# Recognition of a Putative Quinol Monooxygenase by an Antibody Fv

The target was a putative quinol monooxygenase from Rheinheimera, possibly a single domain of it.

Target sequence: MLTLVAEIVAEPGVAKQLKPLLEQLVGLTRKEYGCISYELYQESETHFLMFEEWLDQAALDKHMASVHFAEFNAAATQSNLLQQVKIRYLSRLN

Starting antibody Fv: VH: QVQLVQSGAEVKKPGSSVKVSCKASGYGSTIRNIHWVRQAPGQGLEWIGYIFPSLGKIEYNQNFKDKATITADESTNTAYMELSSLRSEDTAFYFCARGIHALQYWGQGTTVTVSS VL: DIQLTQSPSSLSASVGDRVTMSCKSSQSLSYGGGPSLDLAWYQQKPGKAPKLLIYWLSVLQSGVPSRFSGSGSGTDFTLTISSLQPEDIATYYCHQDYDGYTFGGGTKLEIK

This is the structural model for those sequences.
């Protein structure tokens, strides 16, 4: 099982545009066979976190190649919504 | 679409300094993260450092801490890199770059030539 | 610092060939057996700025032909061109941002 957090830094003032796109991504990603958890959190107006658990590397690779992942990235880029996305990997302790 | 436009080529004498600019223009032109990358003639790419003003972050490659100073002016969407105490080994192409996941957008490069 | 070693330093192949090149890190780009997503590949043609090909190990940047693919884990990473085209003549660099920021030394790709 793979556990990770995506740290998402948005542009100021775009939360109204970004949140629906992230929620759509969550809904479609949760339908993927190897998606164990895919949970969206907001830390501040501009800082979002996606907590993710994947069955294995193959499941994560399939997600990264998915149409809905590509569509989210295209929409966020075209509308200039994001400043940075950083992935952090976690080891589960229990 | 973001375009990164760098200042023009510089010819400098040893011991002097140079300041290279990188202006973000076009759609999405606000300053975010700006990285600086060096490429000596016939050599590979070498990361110098970055600035991310909205996060209050500046980081340097250890090899460039005493050579390069990176700054930004958010009001003009321009990042700067100053190279001090120039030596012939500082002759290179210098690129600025940025992106969300990786370095998606690159400036055209600035040639800095240090010769006596 | 994490060092990236690319091999071979130069490579010659024919149009239509499957081409692979290697990037090896001095330490794992993951903790505790987790995913190694902090690897990117760049293409650079003479006199031009580098161009992003692949980020997060295997995700194609918009506009990059599907003949390019990336794979790997831990310390060993590979860029593959499934059918070499004449326009793929370039130098290829891997880059990591797991801990610090490091480019590999590059692999120069030429057509026979």
């Amino acid at each position: 099982m793979l556990t990770l957090v995506a740290e998402i830094v948005a542009e100021p003032g775009v939360a109204k545009q970004l949140k629906p796109l992230l929620e759509q991504l969550v809904g479609l990603t949760r339908k993927e066979y190897g998606c164990i958890s895919y949970e969206l959190y907001q830390e501040s107006e501009t800082h979002f976190l996606m907590f993710e658990e994947w069955l294995d590397q193959a499941a994560l690779d399939k997600h990264m190649a998915s149409v809905h992942f590509a569509e989210f990235n295209a929409a966020a880029t075209q509308s200039n919504l994001l400043q940075q996305v950083k992935i952090r990997y976690l080891s589960r302790l229990n | 679409q973001v375009q990164l436009v760098q200042s023009g080529a510089e010819v400098k004498k040893p011991g002097s300094s140079v300041k290279v600019s990188c202006k973000a223009s076009g759609y999405g032109s606000t300053i975010r993260n700006i990285h600086w990358v060096r490429q000596a003639p016939g050599q590979g790419l070498e990361w110098i450092g970055y600035i991310f003003p909205s996060l209050g972050k500046i980081e340097y490659n250890q090899n460039f801490k005493d050579k390069a100073t990176i700054t930004a002016d958010e009001s003009t969407n321009t990042a700067y890199m100053e190279l001090s105490s120039l030596r012939s080994e500082d002759t290179a192409f210098y690129f600025c770059a940025r992106g969300i996941h990786a370095l998606q957008y690159w400036g055209q490069g600035t040639t800095v030539t240090v010769s006596s | 610092d994490i060092q990236l070693t690319q091999s071979p330093s130069s490579l010659s192949a024919s149009v239509g060939d499957r081409v692979t090149m290697s990037c090896k890190s001095s330490q794992s780009l993951s903790y505790g057996g987790g995913p190694s997503l902090d690897l990117a590949w760049y293409q650079q043609k003479p006199g031009k700025a580098p161009k992003l090909l692949i980020y997060w190990l295997s995700v194609l940047q918009s506009g990059v032909p599907s003949r390019f693919s990336g794979s790997g884990s831990g310390t060993d990473f590979t860029l593959t061109i499934s059918s070499l085209q004449p326009e793929d003549i370039a130098t290829y660099y891997c880059h990591q941002d797991y801990d610090g920021y490091t480019f590999g030394g590059g692999t120069k790709l030429e057509i026979k």

The site centred on the target's Gln83–Ile87 strand, flanked by the polar loop residues Glu11 and Asn80 and by a hydrophobic helical patch of Leu60, Met64 and Phe69. Numbering is sequential along each chain, rather than by an antibody scheme. All structures and binding effects described here were computed, not measured. The starting design served as the first lead.

## 1. Heavy-chain R32I

Heavy-chain Arg32 formed a salt bridge with target Glu11, hydrogen-bonded to Asn80 and the Leu82 backbone, and lay against Gln83. R32I was flagged for a large predicted loss of affinity and was dropped. The variant could not be placed reliably on the target. A branched hydrocarbon probably suited these polar surroundings poorly.

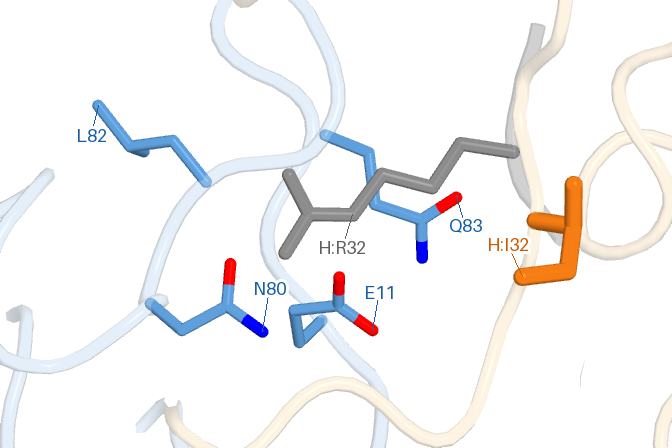
Heavy-chain R32I, with the old side chain gray, the new one orange, and target Glu11, Asn80, Leu82 and Gln83 blue. Dashes in these pictures mark polar contacts in a single prediction; some don't hold up in repeat predictions, and the text doesn't count them.

## 2. Heavy-chain G99E

Consider G99E, at a CDR-H3 glycine that only grazed target Gln83. Predicted affinity fell below that of the current lead, so glycine stayed. No dependable binding geometry emerged; there may have been too little room for a charged side chain beside the strand.

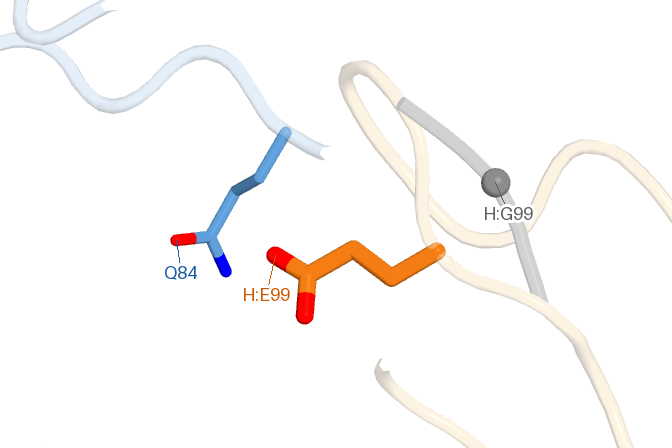
Heavy-chain G99E, laid onto the earlier design's pose, with target Gln84.

## 3. Light-chain G32Y

Light-chain Gly32 made marginal contact with target Ser91. G32Y left modelled binding about as it was and was not kept. The tyrosine settled against Ser91, but covering a small polar loop residue apparently offered little.

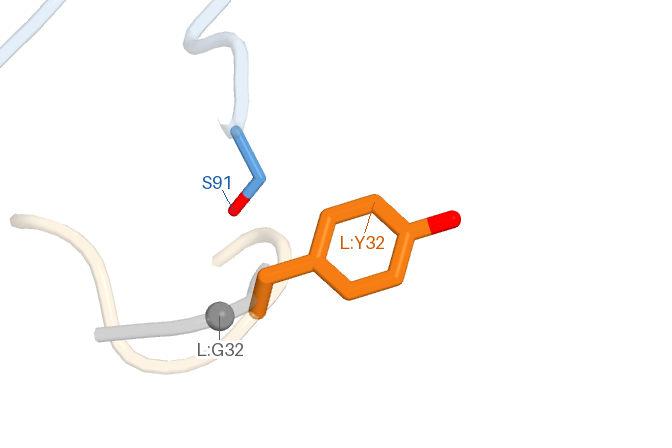
Light-chain G32Y beside target Ser91.

## 4. Heavy-chain F52L

Heavy-chain Phe52, in CDR-H2, rested against target Gln83 and Gln84. Per the model, F52L probably lowered affinity sharply, and phenylalanine was retained. No convincing complex was obtained. The shorter, branched leucine may have been unable to lie across both glutamines.

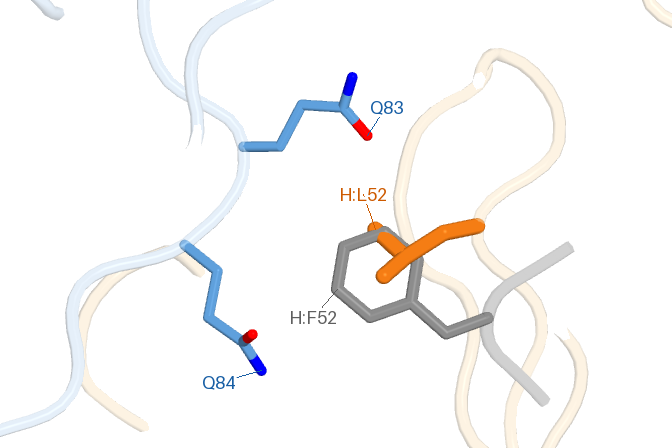
Heavy-chain F52L with target Gln83 and Gln84.

## 5. Heavy-chain S54T

Heavy-chain Ser54 hydrogen-bonded to target Gln83. In silico, S54T greatly reduced affinity, and it was discarded. Its binding mode was uncertain. Because threonine preserves the hydroxyl, the added methyl group may have crowded the site or turned that hydroxyl away from its partner.

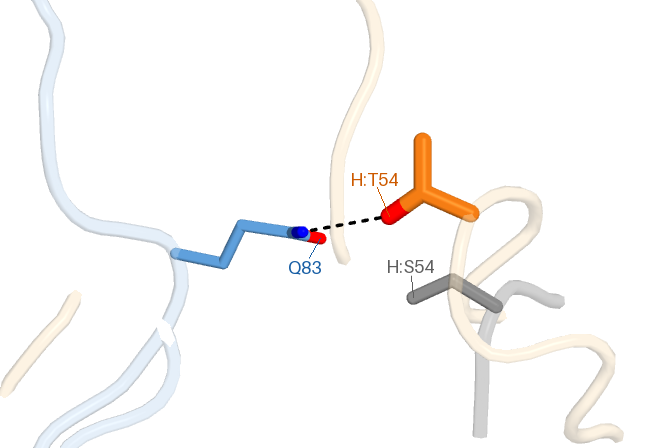
Heavy-chain S54T near target Gln83.

## 6. Light-chain Y55R

Light-chain Tyr55, a framework residue, brushed target Asn73. The prediction flagged Y55R for a possible large loss of affinity, and the current lead stood. With no trustworthy arrangement of the complex, the contacts did not explain the loss, though the ring may have supported neighbouring binder loops.

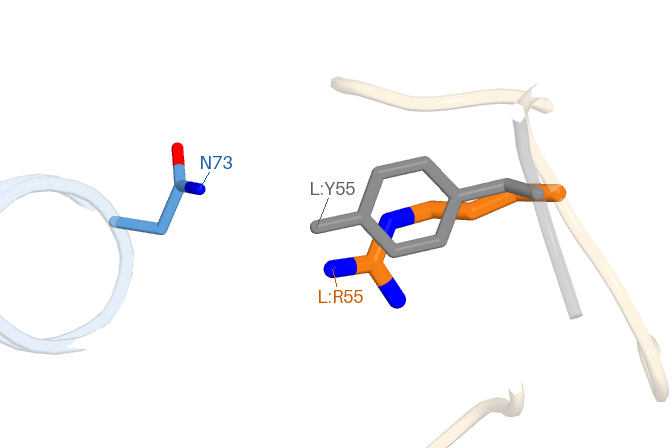
Light-chain Y55R with target Asn73.

## 7. Heavy-chain I100V

Next came I100V, at a CDR-H3 residue that lay against target Leu82, Gln84 and Val85 and paired its backbone with that of Val85. Predicted affinity was essentially unchanged, and isoleucine remained. Valine preserved these contacts and added Gln83, while light-chain Val59 lost contact with target Met64. The backbone hydrogen bond plausibly mattered more than the extra carbon.

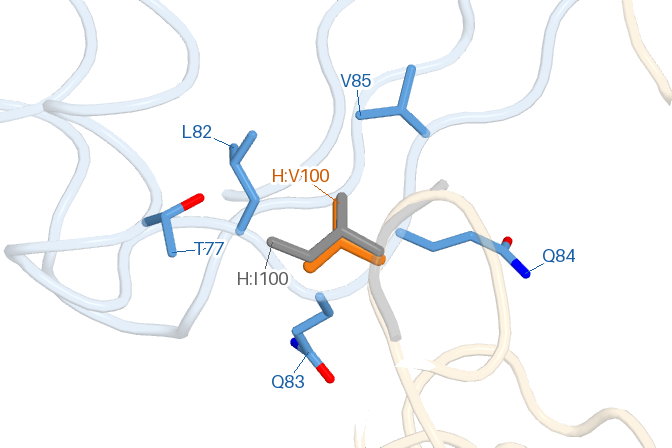
Heavy-chain I100V among target Thr77, Leu82, Gln83, Gln84 and Val85.

## 8. Heavy-chain F52Q

F52Q put a polar amide in place of the ring covering target Gln83 and Gln84. It severely weakened modelled binding and was rejected. The variant had no well-defined placement, but the result suggested that this position needed nonpolar surface despite its polar partners.

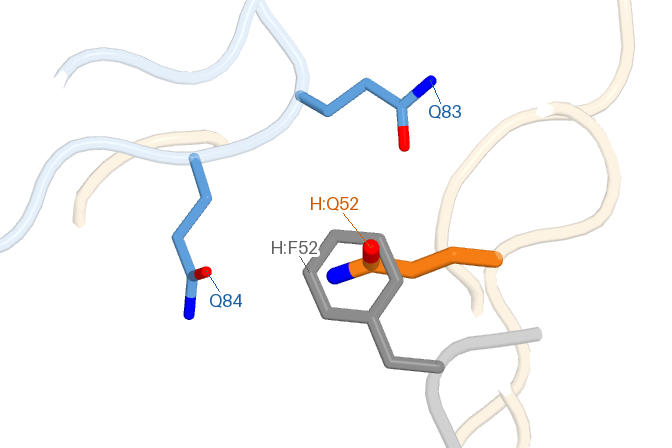
Heavy-chain F52Q beside target Gln83 and Gln84.

## 9. Heavy-chain L55E

Heavy-chain Leu55 sat just within reach of target Val9, His47 and Gln84. According to the model, L55E probably boosted affinity, and this variant became the current lead. Glutamate lay along Val9 and hydrogen-bonded to His47. Its methylenes likely supplied packing, while its carboxylate offered the histidine a partner that leucine could not.

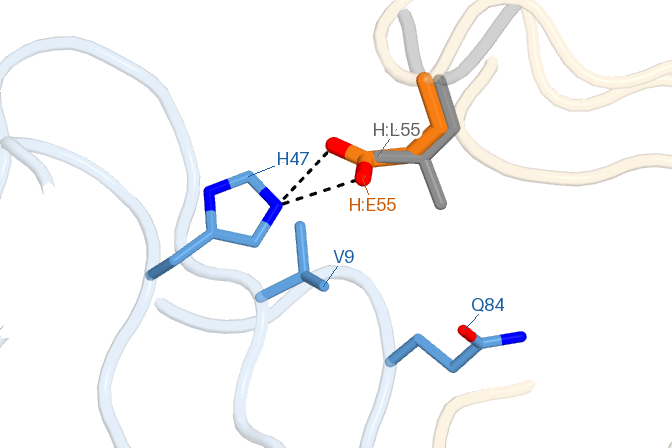
Heavy-chain L55E with target Val9, His47 and Gln84.

## 10. Heavy-chain R32N

Heavy-chain Arg32 still engaged target Glu11, Asn80, Leu82 and Gln83. In silico, R32N raised affinity greatly, and it joined L55E in the current lead.

Asparagine kept only the packing against Gln83, but its neighbours gained contacts. Heavy-chain Thr30 hydrogen-bonded to target Gln83, heavy-chain Asn33 to that residue's backbone, and heavy-chain Val2 met target Asn80. Some packing was lost, between heavy-chain Glu55 and target Val9 and between heavy-chain Ile100 and target Gln84 and Val85. A compact polar residue may have let CDR-H1 settle closer, outweighing the lost salt bridge.

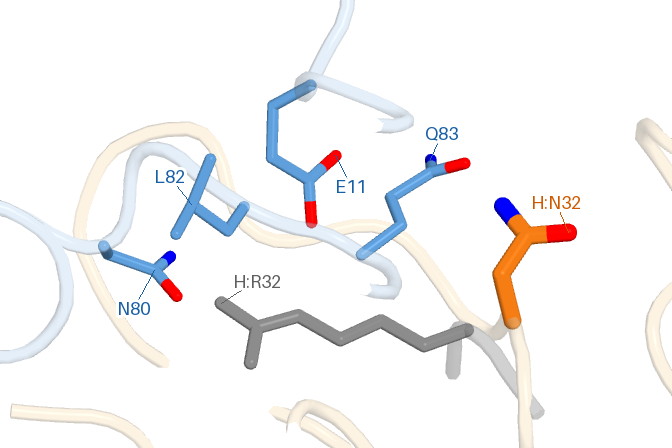
Heavy-chain R32N among target Glu11, Asn80, Leu82 and Gln83.

## 11. Light-chain G34N

Light-chain Gly34, in CDR-L1, lightly touched target Tyr89. G34N was flagged for a predicted loss of affinity and was set aside. Asparagine leaned on Tyr89 and hydrogen-bonded to target Ser91, and light-chain Leu37 also reached Tyr89, but light-chain Pro35 left target Leu60. Replacing glycine perhaps reshaped the loop at a cost that the new contacts could not repay.

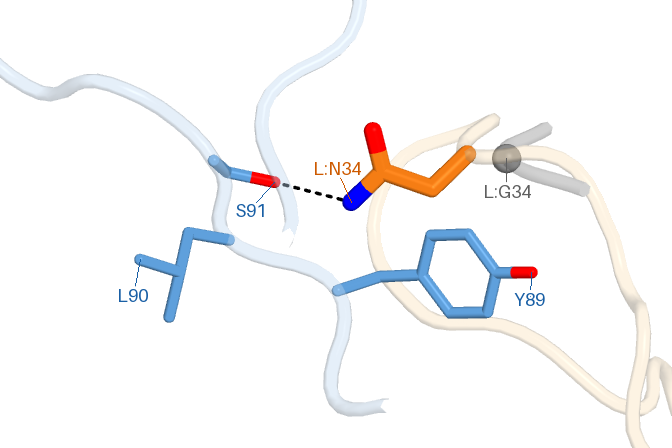
Light-chain G34N with target Tyr89, Leu90 and Ser91.

## 12. Heavy-chain H101F

Consider H101F, at a CDR-H3 histidine that now rested on target Asn73 and Val85. Predicted affinity rose relative to the current lead, and the change was carried forward. Phenylalanine kept both contacts and reached target Thr77 and Leu82, so a nonpolar ring probably fitted better between helix and strand. The backbones of heavy-chain Gln1 and Val2 also gained hydrogen bonds to target Gln78 and Asn80, respectively, the latter replacing a packing contact.

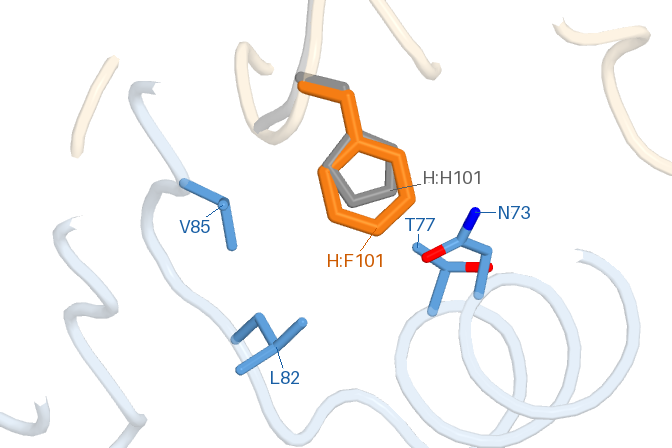
Heavy-chain H101F among target Asn73, Thr77, Leu82 and Val85.

## 13. Heavy-chain N33H

Heavy-chain Asn33 hydrogen-bonded to the backbone of target Gln83. N33H greatly weakened computed binding and was dropped. Histidine traded that bond for contact with target Gln84. Heavy-chain Phe52 and Ile100 gained packing, but heavy-chain Gln1, Val2 and Tyr27 lost backbone hydrogen bonds to target Gln78 or Asn80. The bulkier ring seemed to dislodge a polar network.

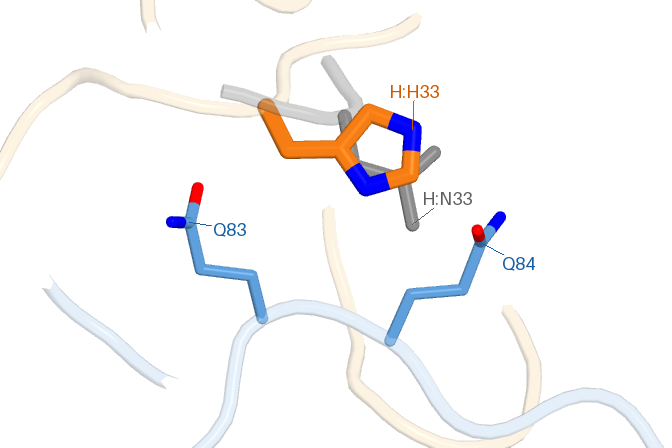
Heavy-chain N33H with target Gln83 and Gln84.

## 14. Light-chain L57A

Light-chain Leu57 had no persistent contact with the target. Per the model, L57A probably did not alter affinity, and it was not adopted. Alanine likewise stayed out of contact, which may explain the tolerance, although light-chain Pro35 gained contact with target Leu2.

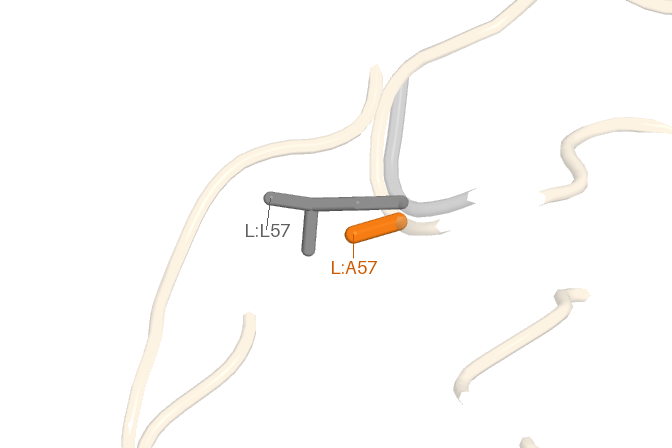
Light-chain L57A, with no target residue close enough to be drawn.

## 15. Heavy-chain F52M

Heavy-chain Phe52 still covered target Gln83 and Gln84. In silico, F52M left affinity about the same, so phenylalanine stayed. Methionine contacted both glutamines. Elsewhere, heavy-chain Asn32 and Glu55 gained contacts while heavy-chain Val2 and Thr30 lost some. A long, unbranched, nonpolar side chain could apparently replace the ring, although leucine and glutamine had been tested in an earlier lead.

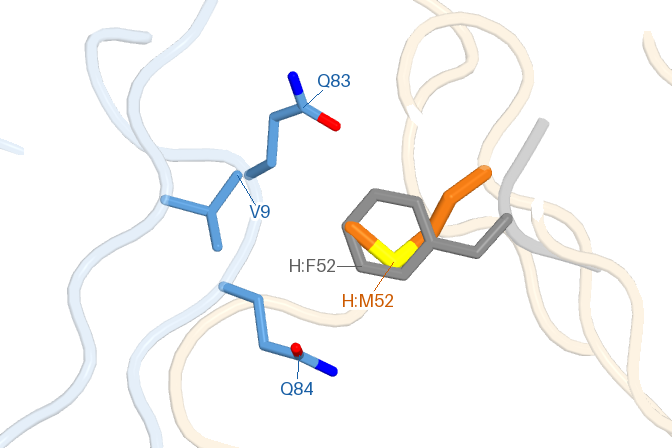
Heavy-chain F52M with target Val9, Gln83 and Gln84.

## 16. Heavy-chain S29A

Heavy-chain Ser29 only skimmed target Glu11 and Asn80. The prediction flagged S29A as roughly neutral for affinity, and the current lead was unchanged. Alanine made the same faint contacts, suggesting that the hydroxyl contributed little.

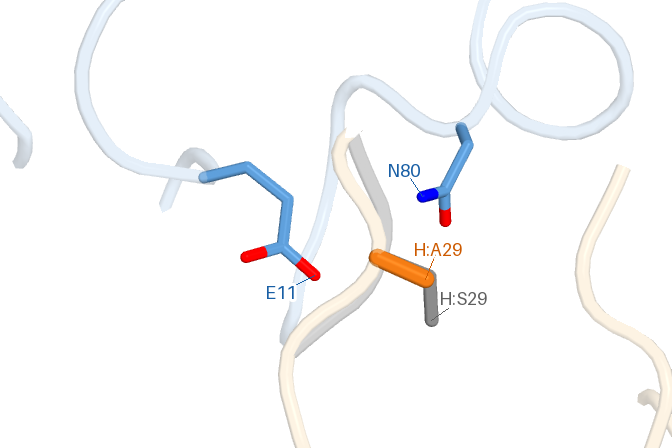
Heavy-chain S29A near target Glu11 and Asn80.

## 17. Heavy-chain N33Y

Next came N33Y, replacing the asparagine that bonded to the target's Gln83 backbone. Predicted affinity fell far below that of the current lead, and asparagine was retained. The complex could not be modelled with confidence. As with histidine, a ring was probably too bulky to reproduce the amide's hydrogen bond.

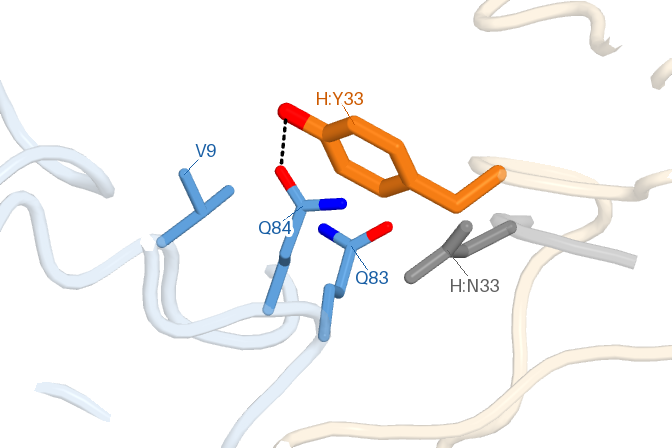
Heavy-chain N33Y with target Val9, Gln83 and Gln84.

## 18. Light-chain S62A

Light-chain Ser62 hydrogen-bonded to target Gln78. S62A left predicted binding much as it was and was not kept. Alanine merely grazed target Ala74 and Gln78. The lost bond may have been worth little more than a bond to water.

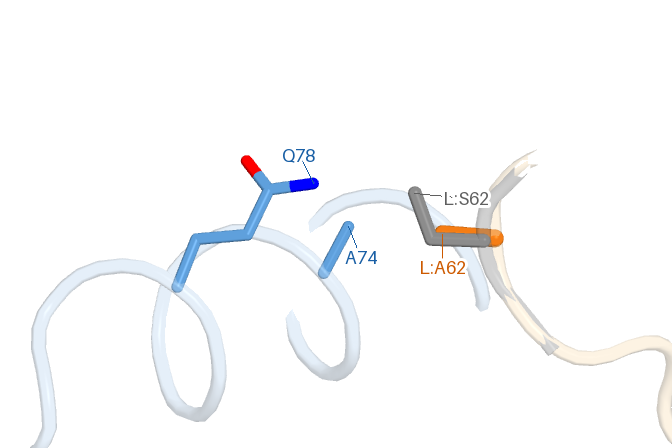
Light-chain S62A beside target Ala74 and Gln78.

## The resulting design and the target's preferences

The best design overall carried heavy-chain R32N/L55E/H101F and an unchanged light chain. It was predicted to bind far better than the starting design, with a confidently modelled interface.

Final sequence: VH: QVQLVQSGAEVKKPGSSVKVSCKASGYGSTINNIHWVRQAPGQGLEWIGYIFPSEGKIEYNQNFKDKATITADESTNTAYMELSSLRSEDTAFYFCARGIFALQYWGQGTTVTVSS VL: DIQLTQSPSSLSASVGDRVTMSCKSSQSLSYGGGPSLDLAWYQQKPGKAPKLLIYWLSVLQSGVPSRFSGSGSGTDFTLTISSLQPEDIATYYCHQDYDGYTFGGGTKLEIK

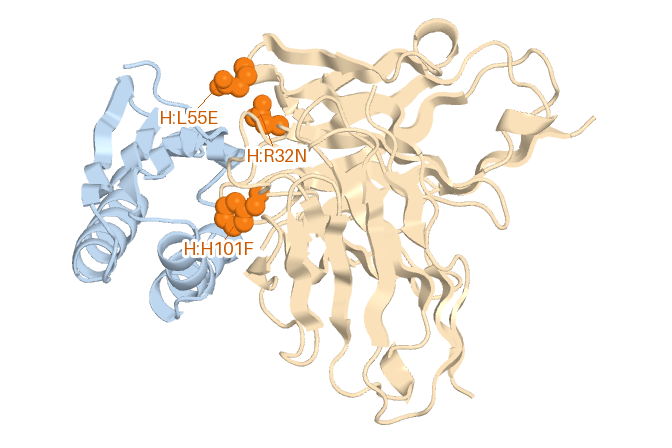
The whole final complex, with the target pale blue, the binder pale orange, and side chains that differ from the start as orange spheres.

The predictions favored a heavy chain fitted closely to the target's Gln83–Val85 segment. Around target Gln83, this meant small polar residues: heavy-chain Asn32, Asn33 and Ser54. Heavy-chain position 52 suited phenylalanine or methionine, and position 100 suited isoleucine or valine, with its backbone bonded to target Val85. On either side, the model preferred heavy-chain Glu55 facing target His47 and heavy-chain Phe101 against target Thr77, Leu82 and Val85.

Light-chain Pro35, Leu37, Trp56 and Val59 covered the target's hydrophobic Leu60, Met64, Phe69 and Ile87, while light-chain Asp97 paired with target Lys86. These binder residues were never changed, so their importance was inferred from contacts alone.

The predictions disfavored rings at heavy-chain 33, isoleucine at heavy-chain 32, leucine or glutamine at heavy-chain 52, threonine at heavy-chain 54 and arginine at light-chain 55. They also favored keeping heavy-chain Gly99 and light-chain Gly34. Added contacts did not by themselves improve predicted binding; the target appeared to reward side chains whose size and polarity preserved the hydrogen bonds along its strand.